Biochemist: The target is an SCP2 domain-containing protein from the TACK group: MCGSMGRVKEEFSKIVEAMNSIEEARKLLQGWDKVLQFEIEGEEPFYLKVEGGEAKLFDGKHEKPDLTFKGPEEVFYKMATGELDPTKAYMMRKYQIVGPLPEAIKFGRVLDAVRKAR

The starting minibinder is: QQQSSEEVIEEYKEAIEIAKKHVEELKEELRETEDEEEREEKEEQLEFAAEFIAELAEQIEEEEQQQ

Computed backbone of the complex, before any changes:
Amino acid sequence: MCGSMGRVKEEFSKIVEAMNSIEEARKLLQGWDKVLQFEIEGEEPFYLKVEGGEAKLFDGKHEKPDLTFKGPEEVFYKMATGELDPTKAYMMRKYQIVGPLPEAIKFGRVLDAVRKAR
Amino acid sequence: QQQSSEEVIEEYKEAIEIAKKHVEELKEELRETEDEEEREEKEEQLEFAAEFIAELAEQIEEEEQQQ
Repeated sequence: MCGSMGRVKEEFSKIVEAMNSIEEARKLLQGWDKVLQFEIEGEEPFYLKVEGGEAKLFDGKHEKPDLTFKGPEEVFYKMATGELDPTKAYMMRKYQIVGPLPEAIKFGRVLDAVRKAR
Repeated sequence: QQQSSEEVIEEYKEAIEIAKKHVEELKEELRETEDEEEREEKEEQLEFAAEFIAELAEQIEEEEQQQ
């Protein structure tokens, strides 16, 4: 039995499906084996694992994530739906990134590829 | 498709330019901001943006040294 999903994880599952199906996004995933943790205030944590050119979501916390994104549920929901620009929100300190910024920028490129394909 | 070092460096430079523009906007806002709490928040955002720029500048140098 799968755990319940909050609305942020539900939006991220749609994003992950697109990451795996859109050619430009898949190209960026090649050789990028990373674990991205999401610690969202007001929702159960989940993480995104990229391995072998494929992205998958998992419930809970990973033991050794490469990046951790922390912040309020509302901020992440708005970013996932396109209502709030992630770069601007980050510069305004609306959410935190723990880990190397270059990897966060790479993730941003993957998300841009997904959004452009719409 | 694997990114080249040159493409990675260009993206970091672009992110730095975006951050620099944000820094200038914050400086302008601070000239107009009188509330102490609001000023403190903007000053913290300035410091954060400066650290972001410095981190990416280091990453550019590391990438160039790999070449």

Structural biologist: Every structure and binding effect here is a model's prediction, not a laboratory measurement.

Biochemist: Is A15L+E44K+F52E an upgrade over the starting binder?

Structural biologist: No, it's a predicted downgrade, so the start remains the incumbent. Helix 1 gains a leucine, while helix 2 has a charge reversed and a ring replaced by an acid. Neither design is placed reliably on the target, so contacts can't explain it.

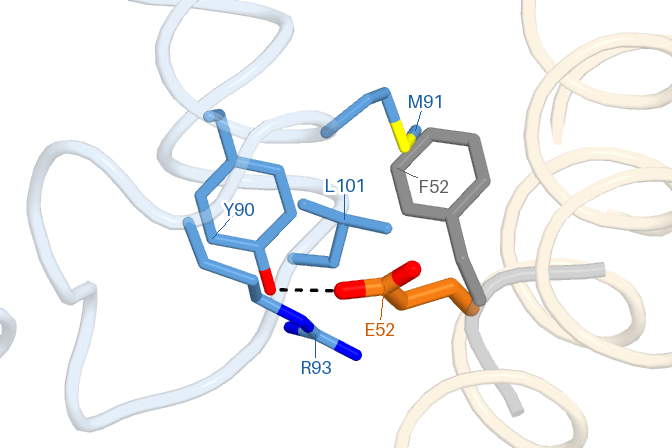
F52E with target Y90, M91, R93 and L101, showing the old side chain in gray, the new in orange and target residues in blue. Only one of the repeated predictions is pictured each time, with dashes for its possible hydrogen bonds; the discussion ignores those that don't recur across predictions.

Biochemist: Tell me plainly whether Q3M+F52W+Q59Y helps or harms binding.

Structural biologist: It harms, the model says. The changes put methionine in the N-terminal loop and bulkier aromatics on helix 2, but there is still no trustworthy pose to interpret.

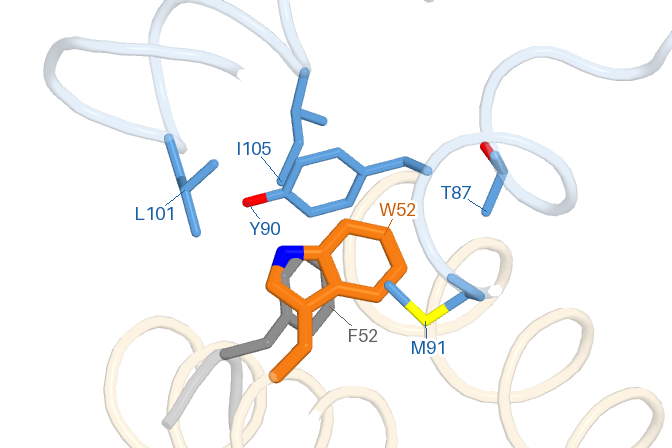
F52W with target T87, Y90, M91, L101 and I105.

Biochemist: Hypothetically, would E11Q+A19L+E44W make binding worse or better?

Structural biologist: Worse, as modelled. The helices lose acidic groups and gain hydrophobic bulk. The docking stays uncertain, and so does the cause.

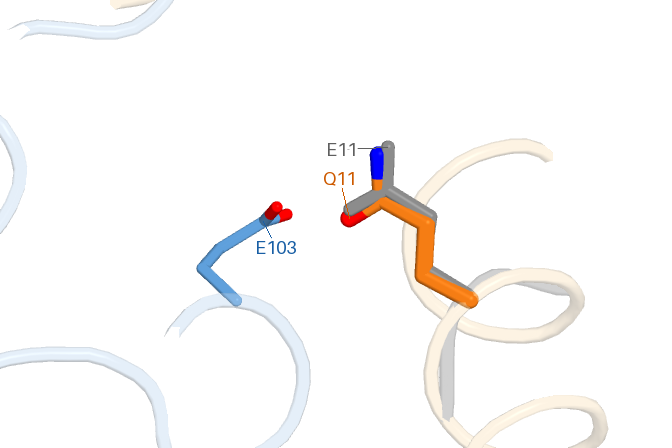
E11Q near target E103, with the old binder laid onto the new pose.

Biochemist: Give me a call on Q3M+E44D+F52L: keep, cut, or indifferent?

Structural biologist: Cut; predicted binding worsens. Alongside the loop methionine, helix 2 gets a shorter acid and loses a ring, with no dependable contacts to show which matters.

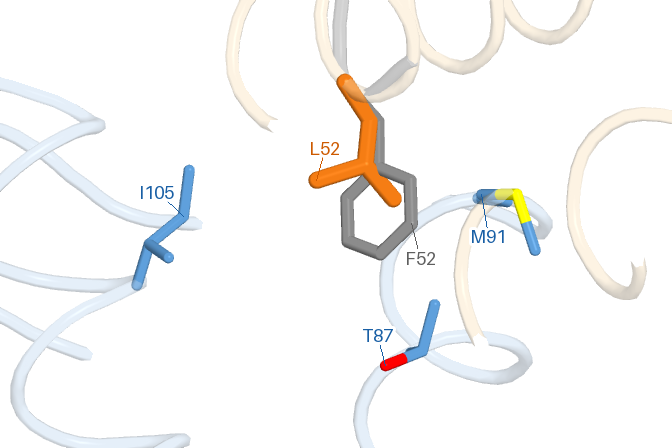
F52L near target T87, M91 and I105, with the old binder overlaid on the new pose.

Biochemist: Is Q1L+Q3G+E11D an upgrade?

Structural biologist: No, it's computed as a sideways move. Altering the loop and shortening an acid on helix 1 leave the binder's placement unresolved.

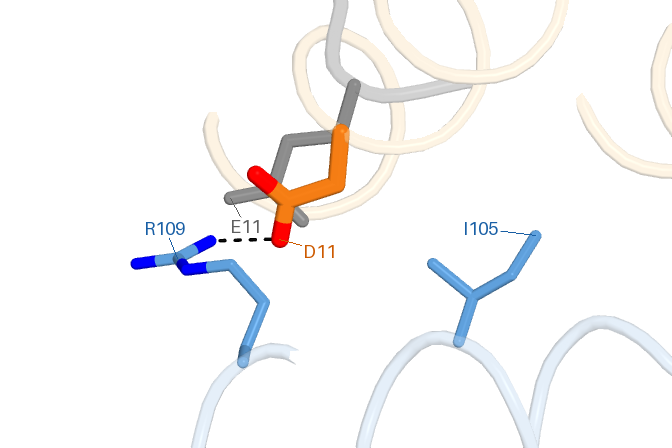
E11D with target I105 and R109.

Biochemist: Does Q3L+E17A+Q65A help or harm?

Structural biologist: Neither, really, by prediction. A leucine in the loop and an alanine in each helix yield no credible interface.

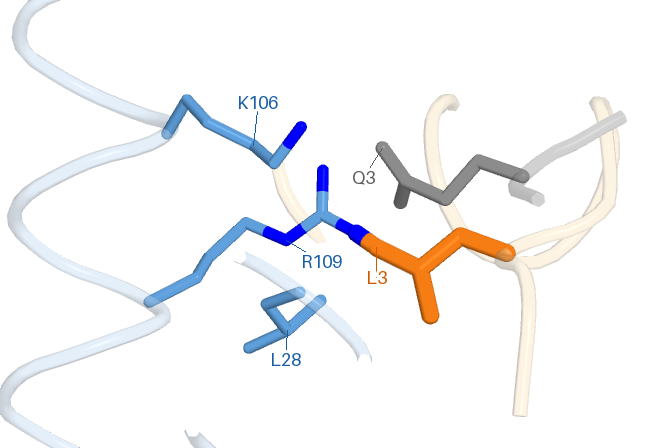
Q3L with target L28, K106 and R109.

Biochemist: Would H22M+E44D+Q59M make binding worse or better?

Structural biologist: Neither is expected. Each helix receives a flexible methionine and binder position 44 shortens, yet the model still can't settle on a pose.

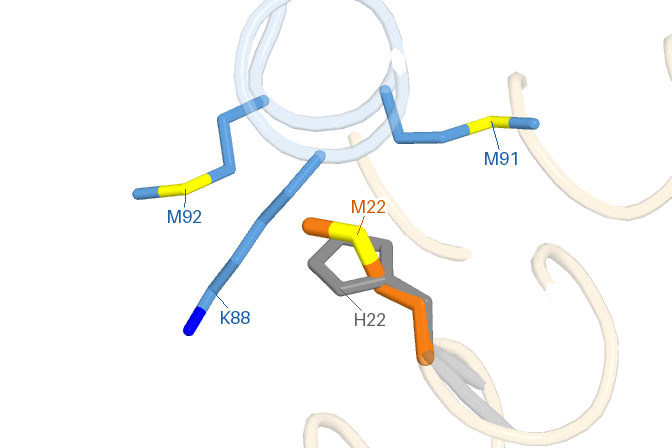
H22M near target K88, M91 and M92, with the old binder superimposed on the new pose.

Biochemist: Keep, cut, or indifferent on Q3D+Y12N+E44Q?

Structural biologist: Cut; modelled binding worsens. The loop gains a charge, helix 1 loses an aromatic and helix 2 loses a charge. Without a firm pose, I can't assign a cause.

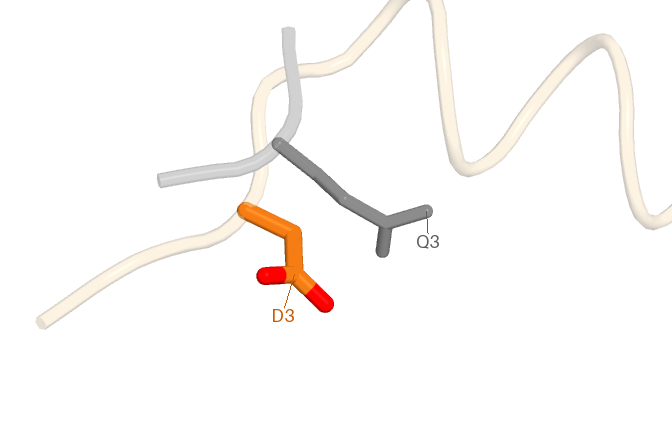
Q3D with the old binder laid onto the new pose and no target residue near enough to draw.

Biochemist: Is H22F an upgrade over the incumbent?

Structural biologist: Yes, it's a predicted upgrade, and it becomes the incumbent. The binder now has a convincing pose, with F22 on helix 1 resting against target K88, M91 and M92. This lone change earns the credit. Phenylalanine probably suits the methionines and the lysine's hydrocarbon stem better than polar histidine does. The earlier variant with methionine here brings no gain, so the flat, rigid ring may matter too.

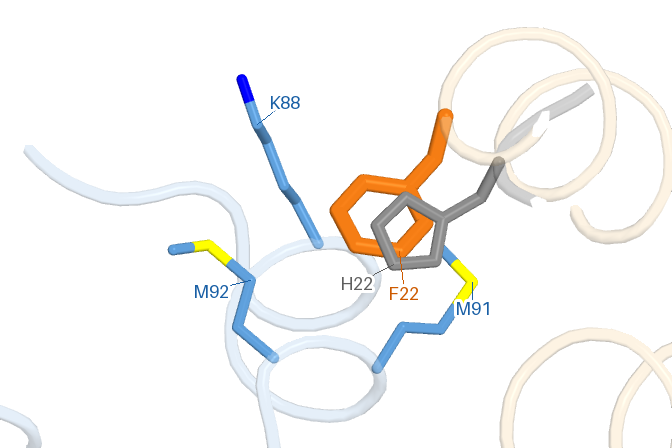
H22F with target K88, M91 and M92.

Biochemist: Tell me plainly whether E11D+F48L+E55L helps or harms.

Structural biologist: It harms predicted binding, and the pose becomes unreliable. In the incumbent, E11 on helix 1 forms a salt bridge with target R109. On helix 2, F48 lies against target Y90, M91 and R93, and E55 against target L101. Disturbing any of these could be responsible.

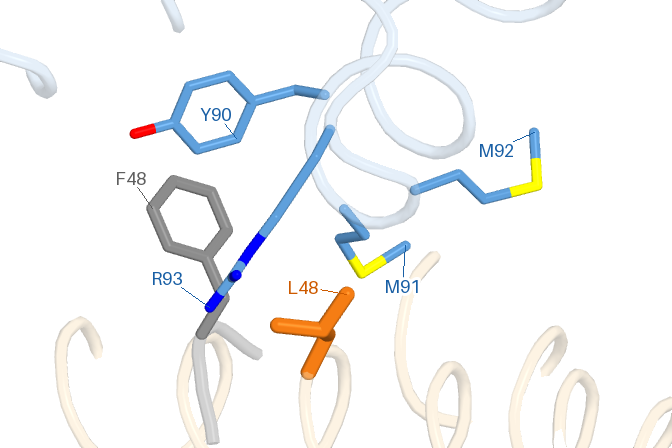
F48L with target Y90, M91, M92 and R93.

Biochemist: Hypothetically, would E11M alone be worse or better?

Structural biologist: Neither, as computed, so the incumbent stays. Binder M11 gives up the salt bridge but touches target I105, K106 and R109, and binder A15 now reaches target I105. The added nonpolar contact may just offset the lost charge pair.

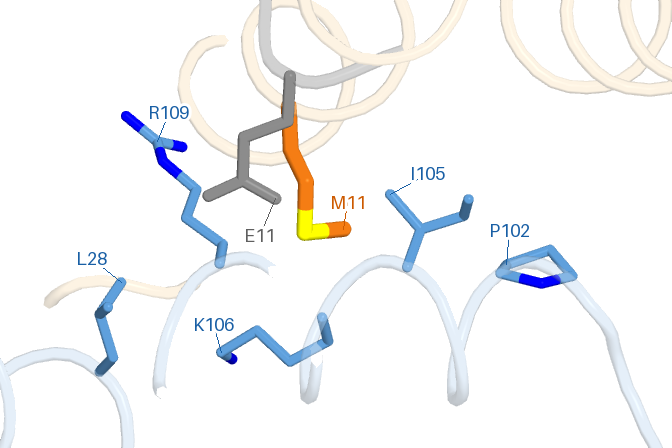
E11M with target I105, K106 and R109.

Biochemist: What's your call on Q1N+L56I?

Structural biologist: Indifferent; expected binding is flat. The binder's first residue stops grazing target K27 and Q30. On helix 2, I56 keeps target I105 and adds L101, but binder Q3 loses target K106 and binder F52 loses target T87. The shifts seem to cancel.

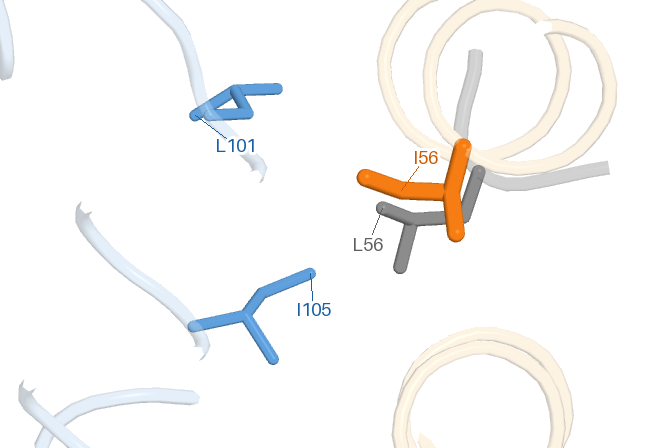
L56I with target L101 and I105.

Biochemist: Is E11F+E14D+E55D an upgrade?

Structural biologist: No, the prediction is a sideways move. Binder F11 meets target L28, K106 and R109, and binder A15 picks up target I105. However, binder positions 11 and 14 both lose their salt bridges to R109, and the shorter D55 lets go of target L101. Again, new packing appears only to replace what is surrendered.

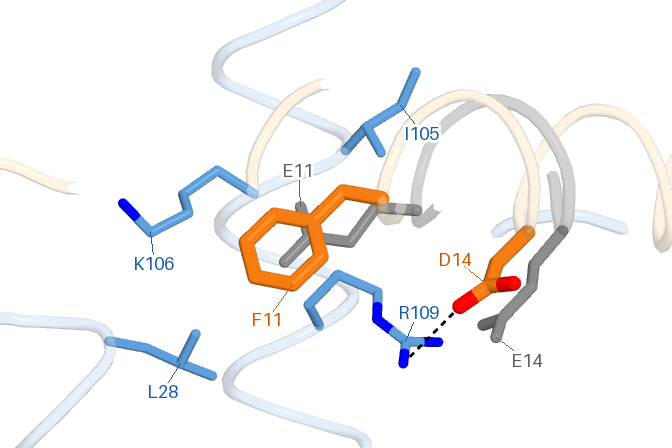
E11F+E14D with target L28, I105, K106 and R109.

Biochemist: Plainly, does A49G+F52L help or harm?

Structural biologist: It harms modelled binding badly, leaving no dependable pose. On the incumbent's helix 2, A49 touches target M91, while F52 spans target T87, Y90, L101 and I105. Leucine may underfill that largely hydrophobic patch, and glycine can loosen a helix, but this variant can't separate those effects.

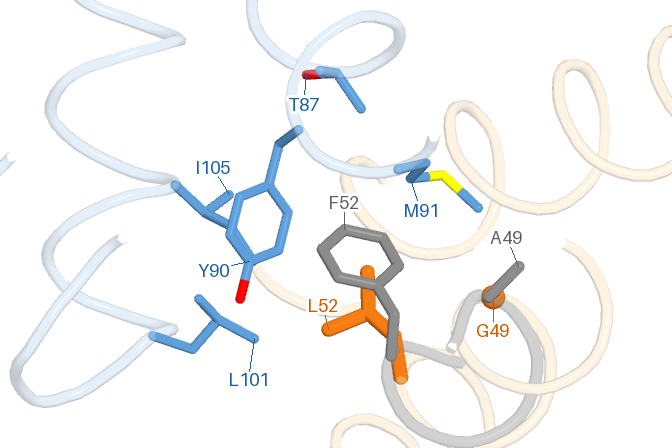
A49G+F52L with target T87, Y90, M91, L101 and I105.

Biochemist: Would E11L+F22N+E44D make binding worse or better?

Structural biologist: Far worse, by prediction, and the placement turns uncertain. The changes remove the binder's ring from target K88, M91 and M92, remove an acid paired with target R109, and shorten the one paired with target R93. Given H22F, I suspect the lost ring, though it isn't isolated here.

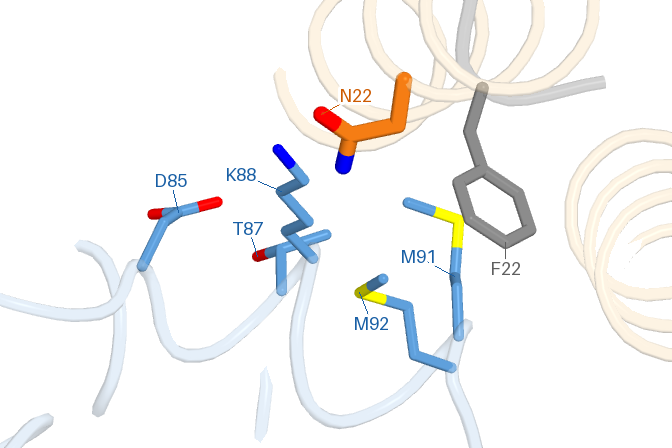
F22N with target D85, T87, K88, M91 and M92.

Biochemist: Give me a call on V23I+Q45W+F48N.

Structural biologist: Keep; predicted binding improves greatly, and all three changes enter the incumbent. On helix 2, W45 offers target M92 a broader surface than glutamine does. Binder N48 gives up target Y90, stays against M91 and R93, and hydrogen bonds to the M91 backbone. Binder position 23 has no lasting target contact before or after.

The gain comes although binder E44 loses its salt bridge to target R93 and binder A49 eases off target M91. A ring against methionine and an amide satisfying a backbone group are both plausible reasons, but neither is tested alone.

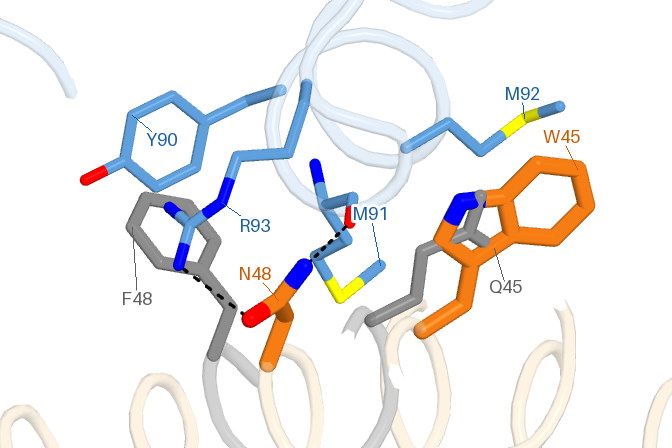
Q45W+F48N with target Y90, M91, M92 and R93.

Biochemist: Is Q3L+E11M an upgrade over that incumbent?

Structural biologist: Yes, it's a computed upgrade, and both changes carry forward. In the binder's loop, L3 replaces a hydrogen bond to target K106 with nonpolar contact. Binder M11 trades its salt bridge for packing against target I105, K106 and R109. Lysine and arginine have long aliphatic stems that can accommodate such neighbours. Both changes appear earlier in neutral variants, so the benefit may depend on their pairing or on the remodelled interface.

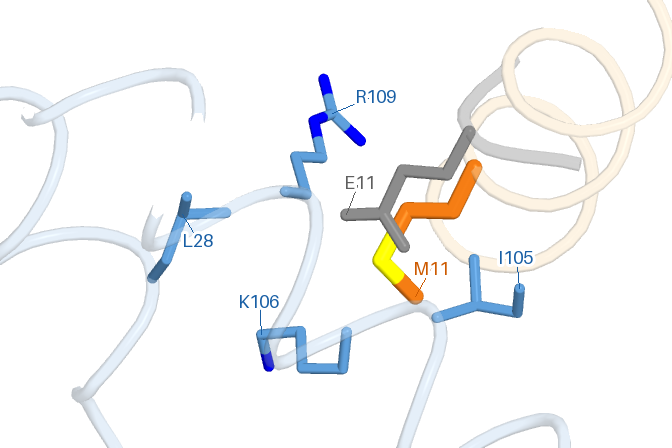
E11M with target L28, I105, K106 and R109.

Biochemist: Tell me whether Q2G+L26F+A49G helps or harms.

Structural biologist: It helps in the model, and becomes the incumbent. On helix 1, L26 has no stable target contact, whereas F26 reaches target K88, M91 and M92. Binder F22 leaves M92 and adds target D85 and T87, while binder A19 and F52 lose contact with target M91. Binder G2 now brushes target Q30, and position 49 only skims M91 either way.

The added ring is the likeliest contributor, though that is inference. A49G is tolerated here, which points toward F52L as the trouble in their earlier pairing.

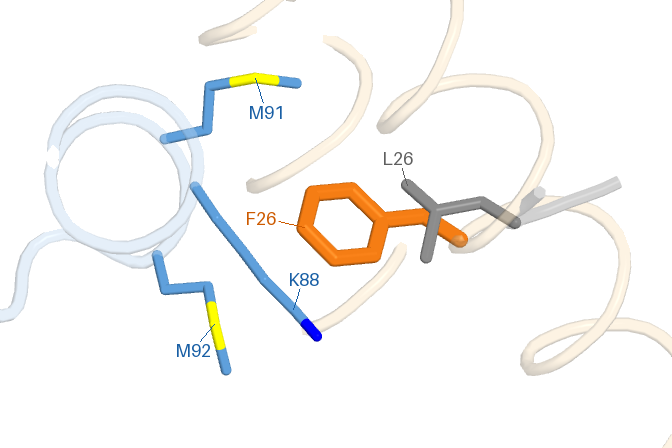
L26F with target K88, M91 and M92.

Biochemist: Hypothetically, would F52R make binding worse or better?

Structural biologist: Far worse, the model predicts, so the incumbent stands. Binder F52 sits among target T87, Y90, L101 and I105, and with arginine no reliable pose survives. Burying a charge in that mostly nonpolar patch is probably costly, as is losing the ring.

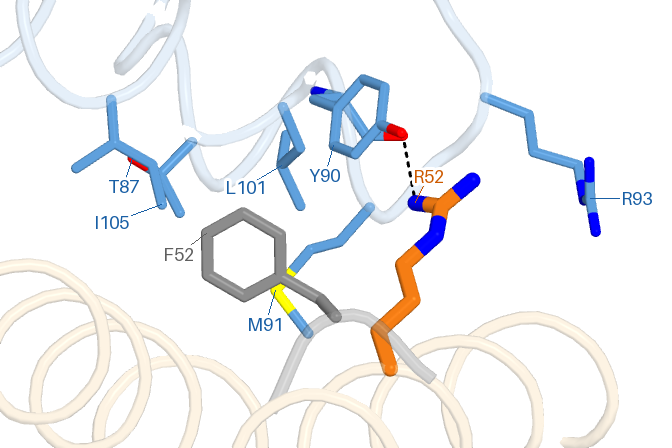
F52R with target T87, Y90, L101 and I105.

Biochemist: Which design comes out best overall?

Structural biologist: The one carrying Q2G+Q3L+E11M+H22F+V23I+L26F+Q45W+F48N+A49G. It is predicted to bind far better than the start, with a confidently modelled interface. Its sequence is: QGLSSEEVIEMYKEAIEIAKKFIEEFKEELRETEDEEEREEKEEWLENGAEFIAELAEQIEEEEQQQ

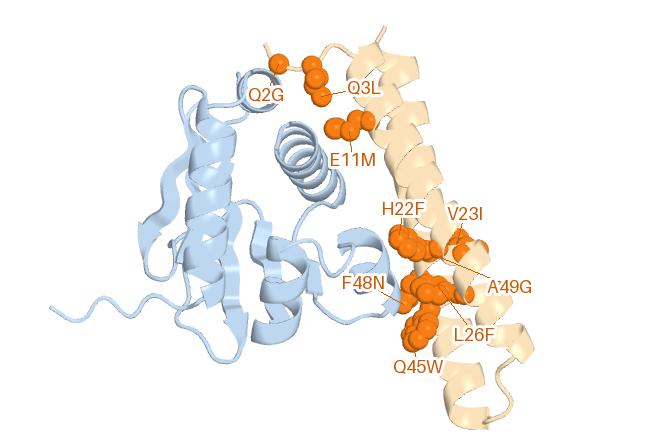
The final complex, with the target pale blue, the binder pale orange and side chains that differ from the start as orange spheres.

Biochemist: So what does this target want from a binder?

Structural biologist: The predictions favor an aromatic core. The clearest cases are binder F22, against target D85, T87, K88 and M91, and binder F52, against target T87, Y90, L101 and I105. With support only from grouped changes, they also favor binder F26 and W45 around target M92, a small amide at binder position 48 to hydrogen bond with the target's M91 backbone, and nonpolar binder L3 and M11 along target K106.

In the final model, binder Y12, A15, E55, L56 and Q59 extend the contact over target L101, P102 and I105. Acids meet the surrounding positive charges: binder E7, E14, E25 and E44 pair with target K27, R109, K88 and R93, respectively, though none of these pairs is tested alone.

The predictions argue against a small polar residue at binder position 22 and against replacing F52. Every variant with glutamate, arginine, leucine or even tryptophan at 52 fares worse, although only arginine is tried by itself. Extra hydrophobic contact isn't automatically a predicted gain either, particularly when it costs a salt bridge.